Antibody variants against the HicA-like protein YcfA

This site on YcfA, a predicted RNA-binding protein of the HicA-like family, asks an antibody to match several kinds of chemistry at once: hydrophobic side chains on strands, glycine-containing loops that offer mainly backbone, and nearby histidines and lysines. All structures and binding effects here are computed, and none is an experimental finding.

Target sequence: MCIIDMKAREVKKMLEDAGFRLARIHGSHWIYEKKGFPPIPVPDHGGKDLKPGTLNRILKMAGLK

Starting antibody Fv: VH: EVQLVQSGAEVKKPGASVKVSCKASGYTFLEHVVHWVRQAPGQGLEWIGGIYPKKDIKIYRRKFQGRVTMTADTSTSTVYMELSSLRSEDTAVYYCAREEYSSFDYWGQGTLVTVSS VL: DVQVTQSPSSLSASVGDRVTITCRSSQSLEDIFGEEALSWYLHKPGKAPQLLIYEVSDRASGVPDRFSGSGSGTDFTLTISSLQPEDFATYYCMQHTYEPPTFGQGTKVEIK

Computed backbone of the complex, before any changes:
Amino acid sequence: MCIIDMKAREVKKMLEDAGFRLARIHGSHWIYEKKGFPPIPVPDHGGKDLKPGTLNRILKMAGLK
Amino acid sequence: EVQLVQSGAEVKKPGASVKVSCKASGYTFLEHVVHWVRQAPGQGLEWIGGIYPKKDIKIYRRKFQGRVTMTADTSTSTVYMELSSLRSEDTAVYYCAREEYSSFDYWGQGTLVTVSS
Amino acid sequence: DVQVTQSPSSLSASVGDRVTITCRSSQSLEDIFGEEALSWYLHKPGKAPQLLIYEVSDRASGVPDRFSGSGSGTDFTLTISSLQPEDFATYYCMQHTYEPPTFGQGTKVEIK
Repeated sequence: MCIIDMKAREVKKMLEDAGFRLARIHGSHWIYEKKGFPPIPVPDHGGKDLKPGTLNRILKMAGLK
Repeated sequence: EVQLVQSGAEVKKPGASVKVSCKASGYTFLEHVVHWVRQAPGQGLEWIGGIYPKKDIKIYRRKFQGRVTMTADTSTSTVYMELSSLRSEDTAVYYCAREEYSSFDYWGQGTLVTVSS
Repeated sequence: DVQVTQSPSSLSASVGDRVTITCRSSQSLEDIFGEEALSWYLHKPGKAPQLLIYEVSDRASGVPDRFSGSGSGTDFTLTISSLQPEDFATYYCMQHTYEPPTFGQGTKVEIK
């Protein structure tokens, strides 16, 4: 499954659908948590697609690849 | 179109409380943090706190911790800010603002709160 | 808290002038993803502030292209390429990379 371009809002939705919850908001970062996973920061910038490196890092942390 | 409409001006005595409302329209209310920012006469902009209605997450500037309460009513798409133990230095115009992109893209018209003896 | 300081505090200019305002933060605004949450606002008496620039250089919807933002790290600039009559106002920068969001002290742009 290839996810090439996603906005922060879409990534937040995807994390919530995967069982993560928003635990806190700290500056420009929205921190998602799920038992058994590290906290996942999602940057909230501009309604733009997340940079590919940023998106890939978030997906790896969430176990979604 | 996005709109934030605030309640009208208030005159209060020291020690009282004030509750300002901010009714949102034109966007998905639950999806955005709403912030409160004030400007006292002759001063710059000062952030007070924010609320994310979807999860009822509240963030208050330390200076206001213990005196400010923010709430949201999802049935009316309205956020509220209550400031207690008012002092003369709380005289200011209070704005609500929607967060988008870690910035404040739409603002309410402002609510003047005057605290005087 | 992260401090942001604007320069100058005020300036006088004529219609058509190029205006440059700087904002300096007390620490780098670059997050772990290489992004900076630095925004610029226009504020006129009796009106709500208006977002001009977000994320250093992106213009908000409806903002004329004479407004541009630049910078990185601790040093940021708002430029108005050709000042118009409606641009006489007070300008604020704000950082929101870190909690709490903090505003600069403002730069008042006045008619010469």

HC and LC mark the antibody's heavy and light chains, each numbered sequentially, and residues without a chain label belong to the target. Each variant is compared with the parent, the best design so far.

The first variant changes HC tyrosine 101 to serine in CDR-H3, where the ring lies against the loop residues His45, Gly46 and Gly47. The replacement is predicted to be advantageous and is kept. Serine still touches His45 and hydrogen bonds to its backbone, which suggests that a small polar group suits this loop better than a broad ring.

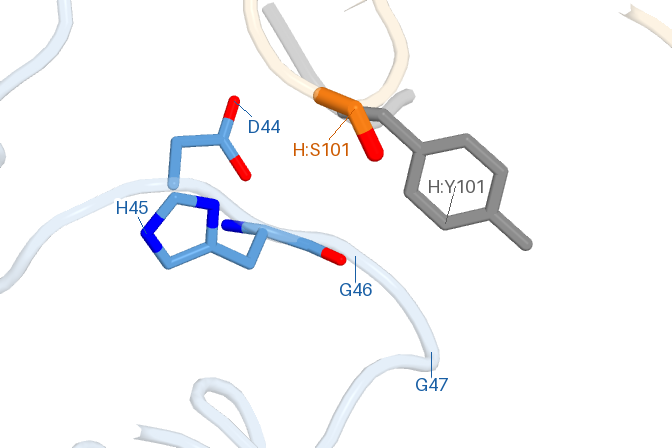
HC tyrosine 101 to serine beside Asp44, His45, Gly46 and Gly47, with the old side chain gray, the new one orange and target residues blue. Here and below, any dashes link polar atoms that lie close in one sampled model; the description keeps to bonds found in a majority of the models.

Next door, HC serine 102 to glycine alters a residue that touches Ser28 and hydrogen bonds with Asp44. This variant ranks lower. It has no reliable modelled pose, so lost contact and a more flexible loop are only possible explanations.

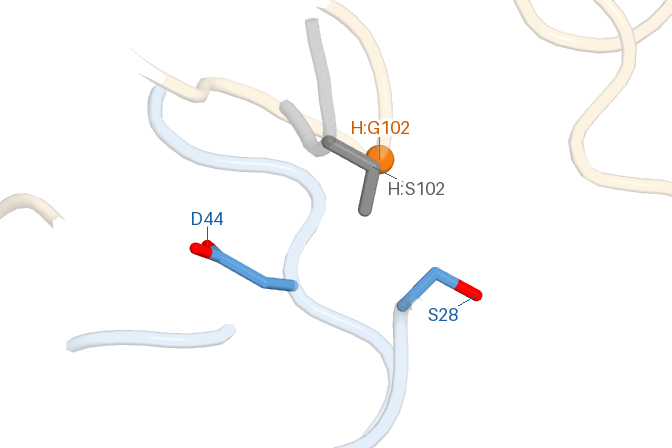
HC serine 102 to glycine, near Ser28 and Asp44.

HC serine 101 to phenylalanine exchanges the hydrogen bond partner of the His45 backbone for an aromatic ring. It comes out far behind in the prediction. Its placement is uncertain, but the side chain cannot make that bond and may crowd the loop.

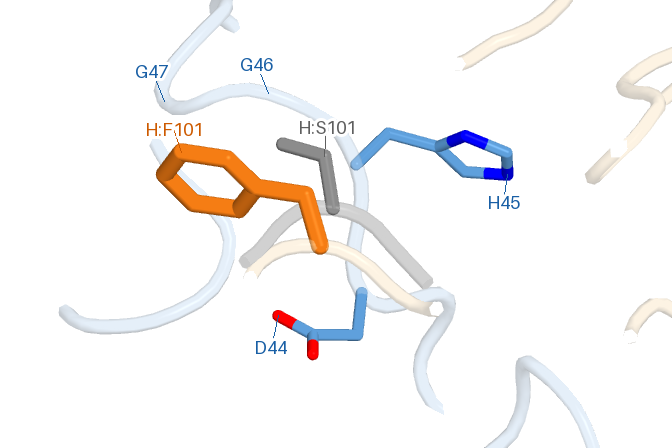
HC serine 101 to phenylalanine, beside the loop from Asp44 to Gly47.

In CDR-H2, HC tyrosine 52 to lysine replaces a ring resting on Leu22, Ile25 and Trp30. The change is predicted to be severely damaging. No dependable structure emerges, though a flexible, charged side chain is probably a poor cover for this hydrophobic patch.

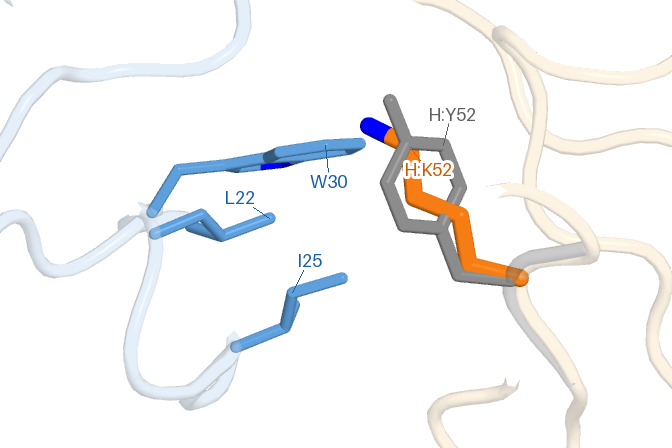
HC tyrosine 52 to lysine, overlaid on the parent's pose with Leu22, Ile25 and Trp30.

LC histidine 96 to threonine changes a CDR-L3 residue that lies against Gly27 and bonds backbone to backbone with Ser28. The variant ranks lower. The backbone bond survives, but the Gly27 contact goes, as do the LC Glu99 bond to the Gly27 backbone and the LC Ile32 contact with His29. Histidine may help seat the neighbouring residues.

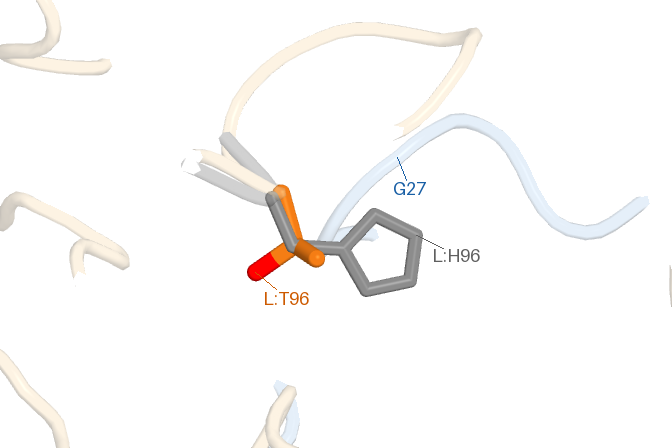
LC histidine 96 to threonine, next to Gly27.

HC serine 101 to arginine puts a long cation where serine bonds to the His45 backbone. It falls far behind the parent in the prediction. The contacts cannot be assigned with confidence; bulk and charge near Lys48 are both plausible causes.

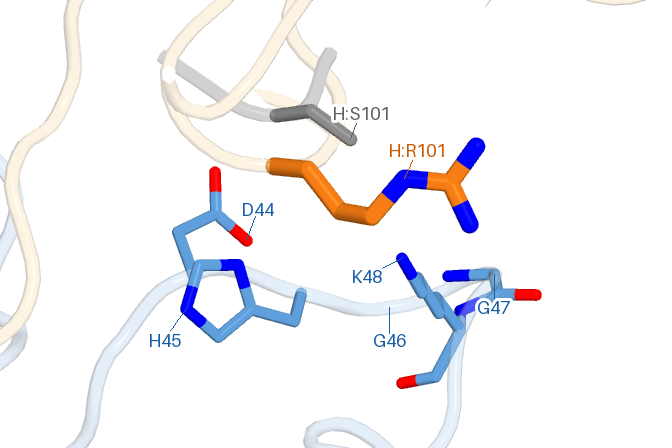
HC serine 101 to arginine, beside the loop from Asp44 to Lys48.

In CDR-L1, LC phenylalanine 33 to tyrosine adds a hydroxyl to a ring nestled among His29, Pro41, Pro43, Thr54 and Arg57. This variant comes out ahead in the prediction and becomes the parent. The ring keeps its neighbours and gains a hydrogen bond to the Pro41 backbone, the likely benefit. Elsewhere, HC Glu99 no longer sits close to the like-charged Asp44, while LC Ile32 loses contact with His29 and LC Glu35 stops leaning on His45.

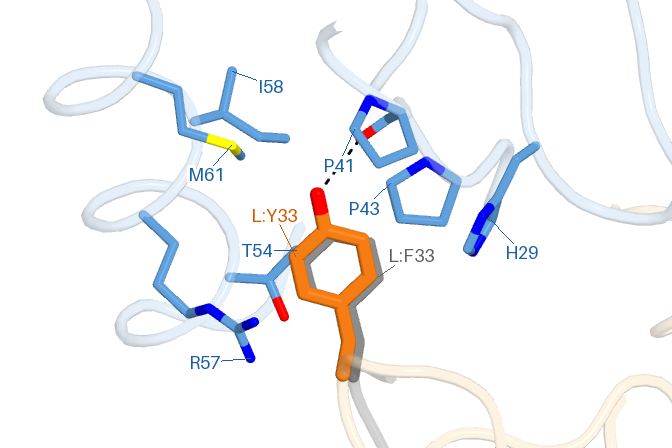
LC phenylalanine 33 to tyrosine, among His29, Pro41, Pro43, Thr54 and Arg57.

LC tyrosine 33 to arginine exchanges that ring, with its bond to Pro41, for a positive side chain. The result ranks far lower. Its geometry is unresolved, but arginine may fit the pocket poorly and repel Arg57.

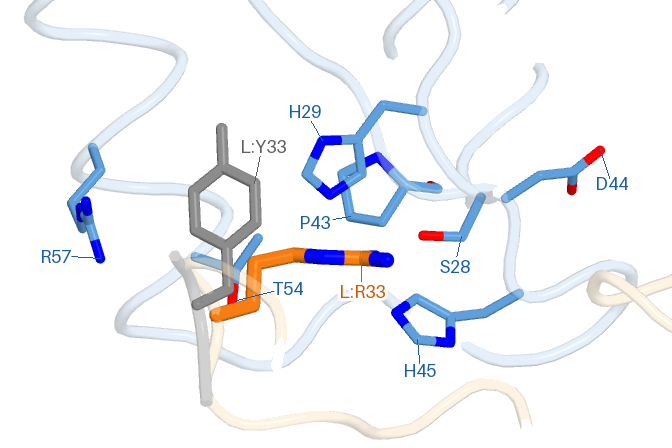
LC tyrosine 33 to arginine, overlaid on the parent's pose near His29, Pro43, Thr54 and Arg57.

HC serine 101 to proline alters a residue that, in this parent, bonds to the backbone of both His45 and Gly46. The replacement is predicted to be damaging. Proline touches His45 without either bond. That loss apparently outweighs new contacts from LC Tyr33 to Ile58 and Met61, and a hydrogen bond from LC Glu35 to Thr54.

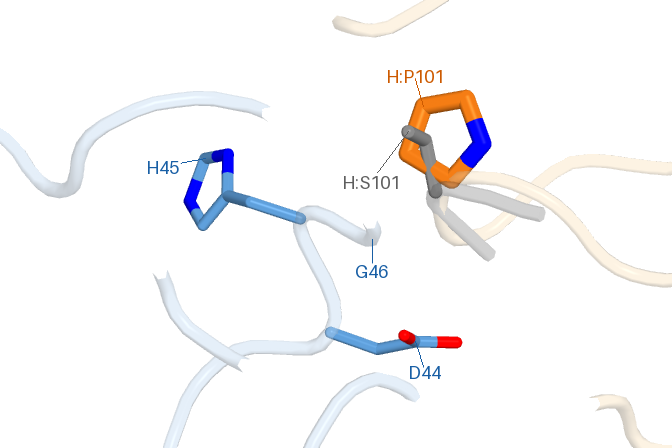
HC serine 101 to proline, with Asp44, His45 and Gly46.

HC isoleucine 57 to arginine changes a CDR-H2 side chain that leans on Leu22. It comes out far behind in the prediction. No trustworthy pose is available, but trading a hydrophobic partner of leucine for a charge is a likely cost.

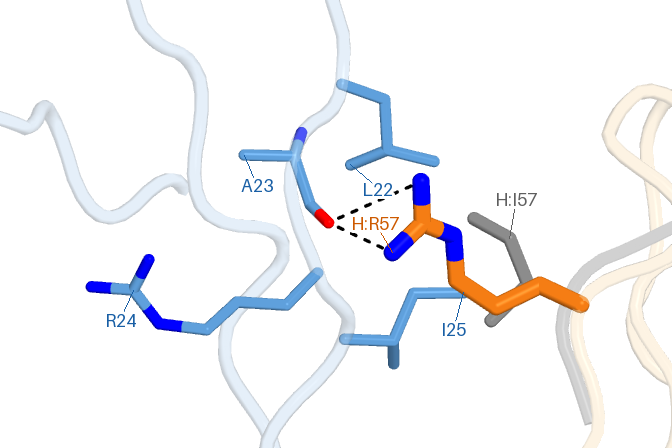
HC isoleucine 57 to arginine, near Leu22, Ala23, Arg24 and Ile25.

In the same loop, HC isoleucine 59 to tryptophan enlarges a residue touching Ile25. The variant ranks higher and is carried forward. Tryptophan also touches only Ile25. It may cover that side chain more fully, though the contacts alone do not explain the gain.

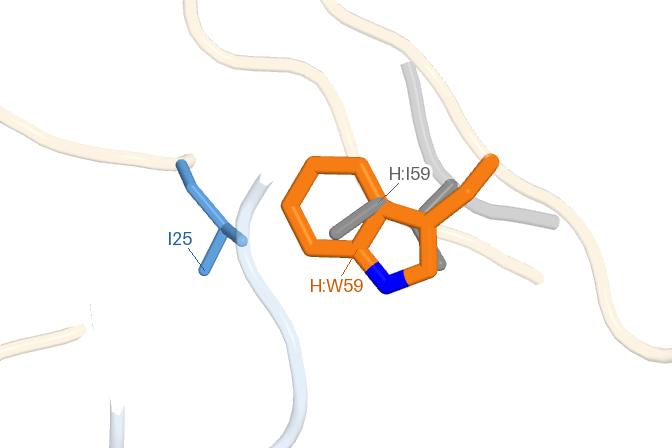
HC isoleucine 59 to tryptophan, next to Ile25.

LC glutamate 35 to aspartate shortens a CDR-L1 acid that now lies against His45 and Lys51, with a hydrogen bond to the first and a salt bridge to the second. This is predicted to be advantageous and joins the parent. Aspartate keeps both polar links and gives up only the packing against Lys51. The shorter chain may hold its charge in place with less loss of freedom.

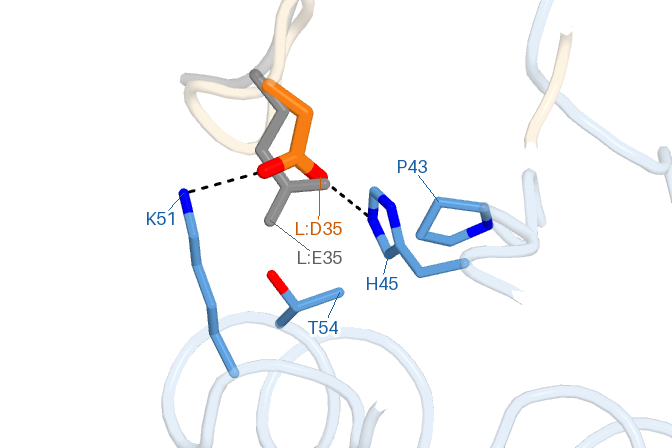
LC glutamate 35 to aspartate, among Pro43, His45, Lys51 and Thr54.

LC tyrosine 33 to threonine puts a short, hydroxyl-bearing residue in place of the ring between His29, the prolines, Thr54 and Arg57. It ranks far below the parent. The model settles on no clear arrangement; threonine is probably too short to fill the pocket or reach Pro41.

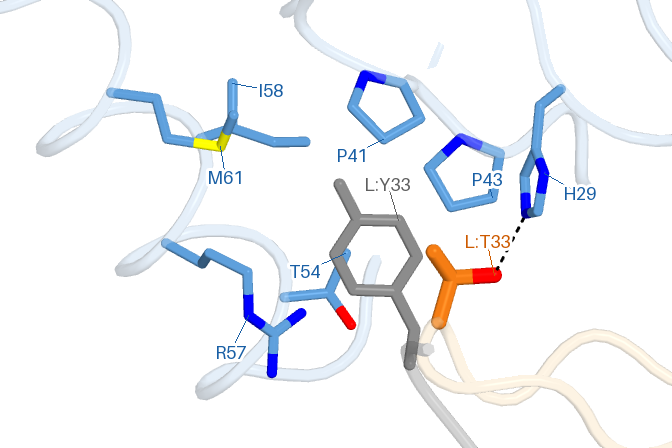
LC tyrosine 33 to threonine, with His29, Pro41, Pro43, Thr54 and Arg57.

LC aspartate 35 to methionine makes the partner of His45 and Lys51 nonpolar. The predicted damage is large. Methionine rests against Pro43 and His45 but makes neither the hydrogen bond nor the salt bridge, which likely accounts for the drop. HC Glu99 also approaches Asp44 again and HC Ser101 stops leaning on His45. An added HC Ser102 backbone bond to Asp44 and an LC Tyr54 contact with Lys48 do not appear to compensate.

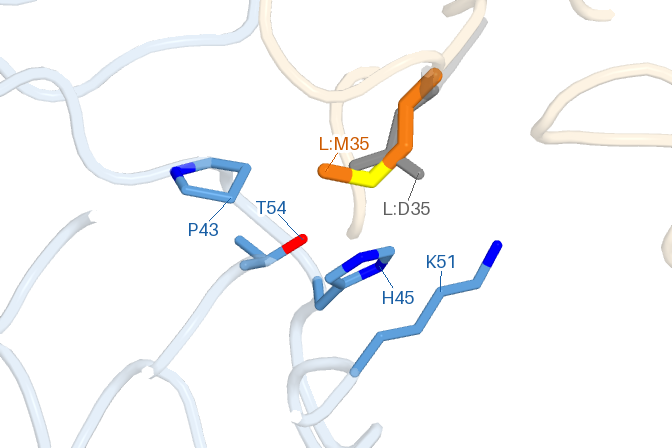
LC aspartate 35 to methionine, among Pro43, His45, Lys51 and Thr54.

HC serine 101 to arginine recurs on the current parent, where serine still bonds to the His45 backbone. It comes out behind in the prediction, by less than before. This time arginine has a defined position against His45 and Gly46 but lacks the hydrogen bond, suggesting that extra contact is no substitute for it.

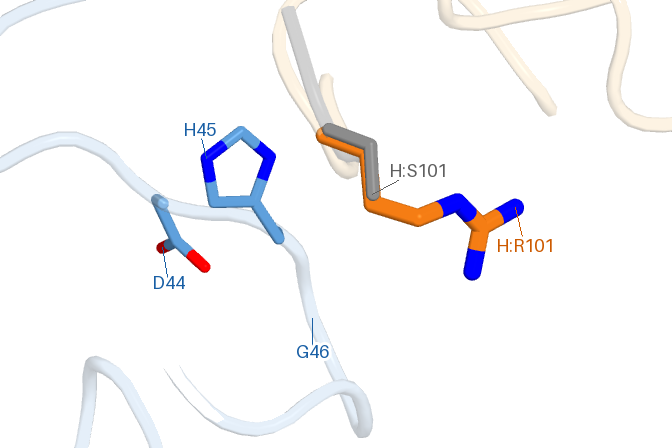
HC serine 101 to arginine, with Asp44, His45 and Gly46.

HC isoleucine 57 to alanine trims the side chain that meets Leu22. The variant ranks far lower. Alanine makes no lasting contact with the target. Taken with the arginine result, this points to a need for hydrophobic bulk here.

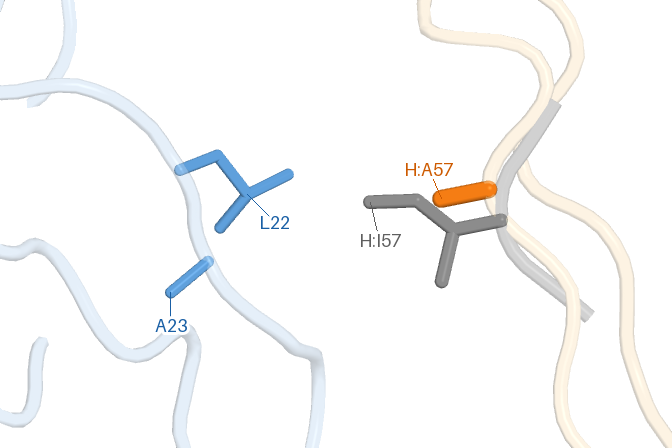
HC isoleucine 57 to alanine, near Leu22 and Ala23.

LC tyrosine 33 to phenylalanine removes the hydroxyl that bonds to the Pro41 backbone. The reversal is predicted to be strongly damaging. The ring keeps all its neighbours, which supports the hydrogen bond as the source of tyrosine's advantage.

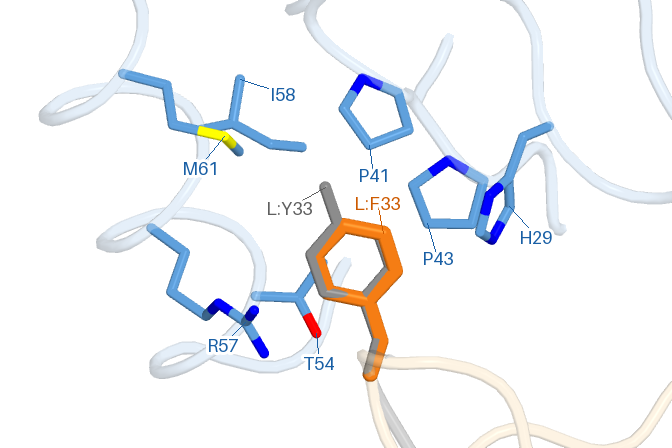
LC tyrosine 33 to phenylalanine, among His29, Pro41, Pro43, Thr54 and Arg57.

The best design overall combines HC tyrosine 101 to serine, HC isoleucine 59 to tryptophan, LC phenylalanine 33 to tyrosine and LC glutamate 35 to aspartate. It ranks far higher than the start, and its interface is predicted with confidence.

Final antibody Fv: VH: EVQLVQSGAEVKKPGASVKVSCKASGYTFLEHVVHWVRQAPGQGLEWIGGIYPKKDIKWYRRKFQGRVTMTADTSTSTVYMELSSLRSEDTAVYYCAREESSSFDYWGQGTLVTVSS VL: DVQVTQSPSSLSASVGDRVTITCRSSQSLEDIYGDEALSWYLHKPGKAPQLLIYEVSDRASGVPDRFSGSGSGTDFTLTISSLQPEDFATYYCMQHTYEPPTFGQGTKVEIK

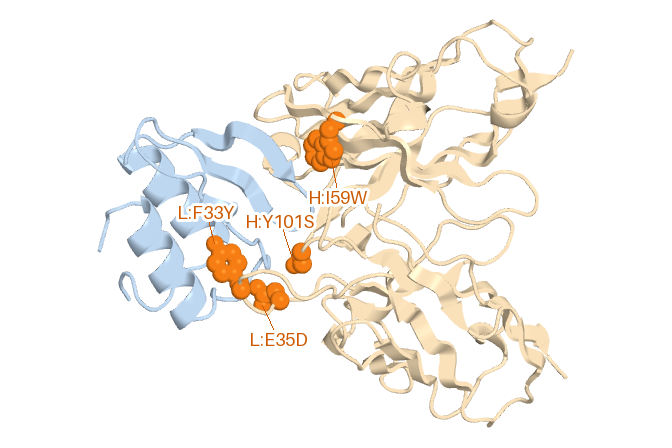
The final complex, with the target pale blue, the antibody pale orange and side chains that differ from the start as orange spheres.

Over Leu22, Ile25 and Trp30, the predictions favor substantial hydrophobic or aromatic side chains, here HC Tyr52, HC Ile57 and HC Trp59. Where target backbone is available, they favor a hydroxyl with suitable reach: a small serine at HC 101 for His45, and a tyrosine at LC 33 that fills its pocket while bonding to Pro41. They also prefer a short acid at LC 35, between His45 and Lys51, and retaining LC His96 and HC Ser102 against Gly27 and Ser28. In the final model, HC Glu31 pairs with Arg9, and LC Glu55 and LC Asp58 with Lys48, though no variant tests these acids.

The predictions disfavor positive side chains at HC 52, HC 57, HC 101 and LC 33, rings at HC 101, smaller residues at HC 57, HC 102, LC 33 and LC 96, and a nonpolar residue in place of the acid at LC 35.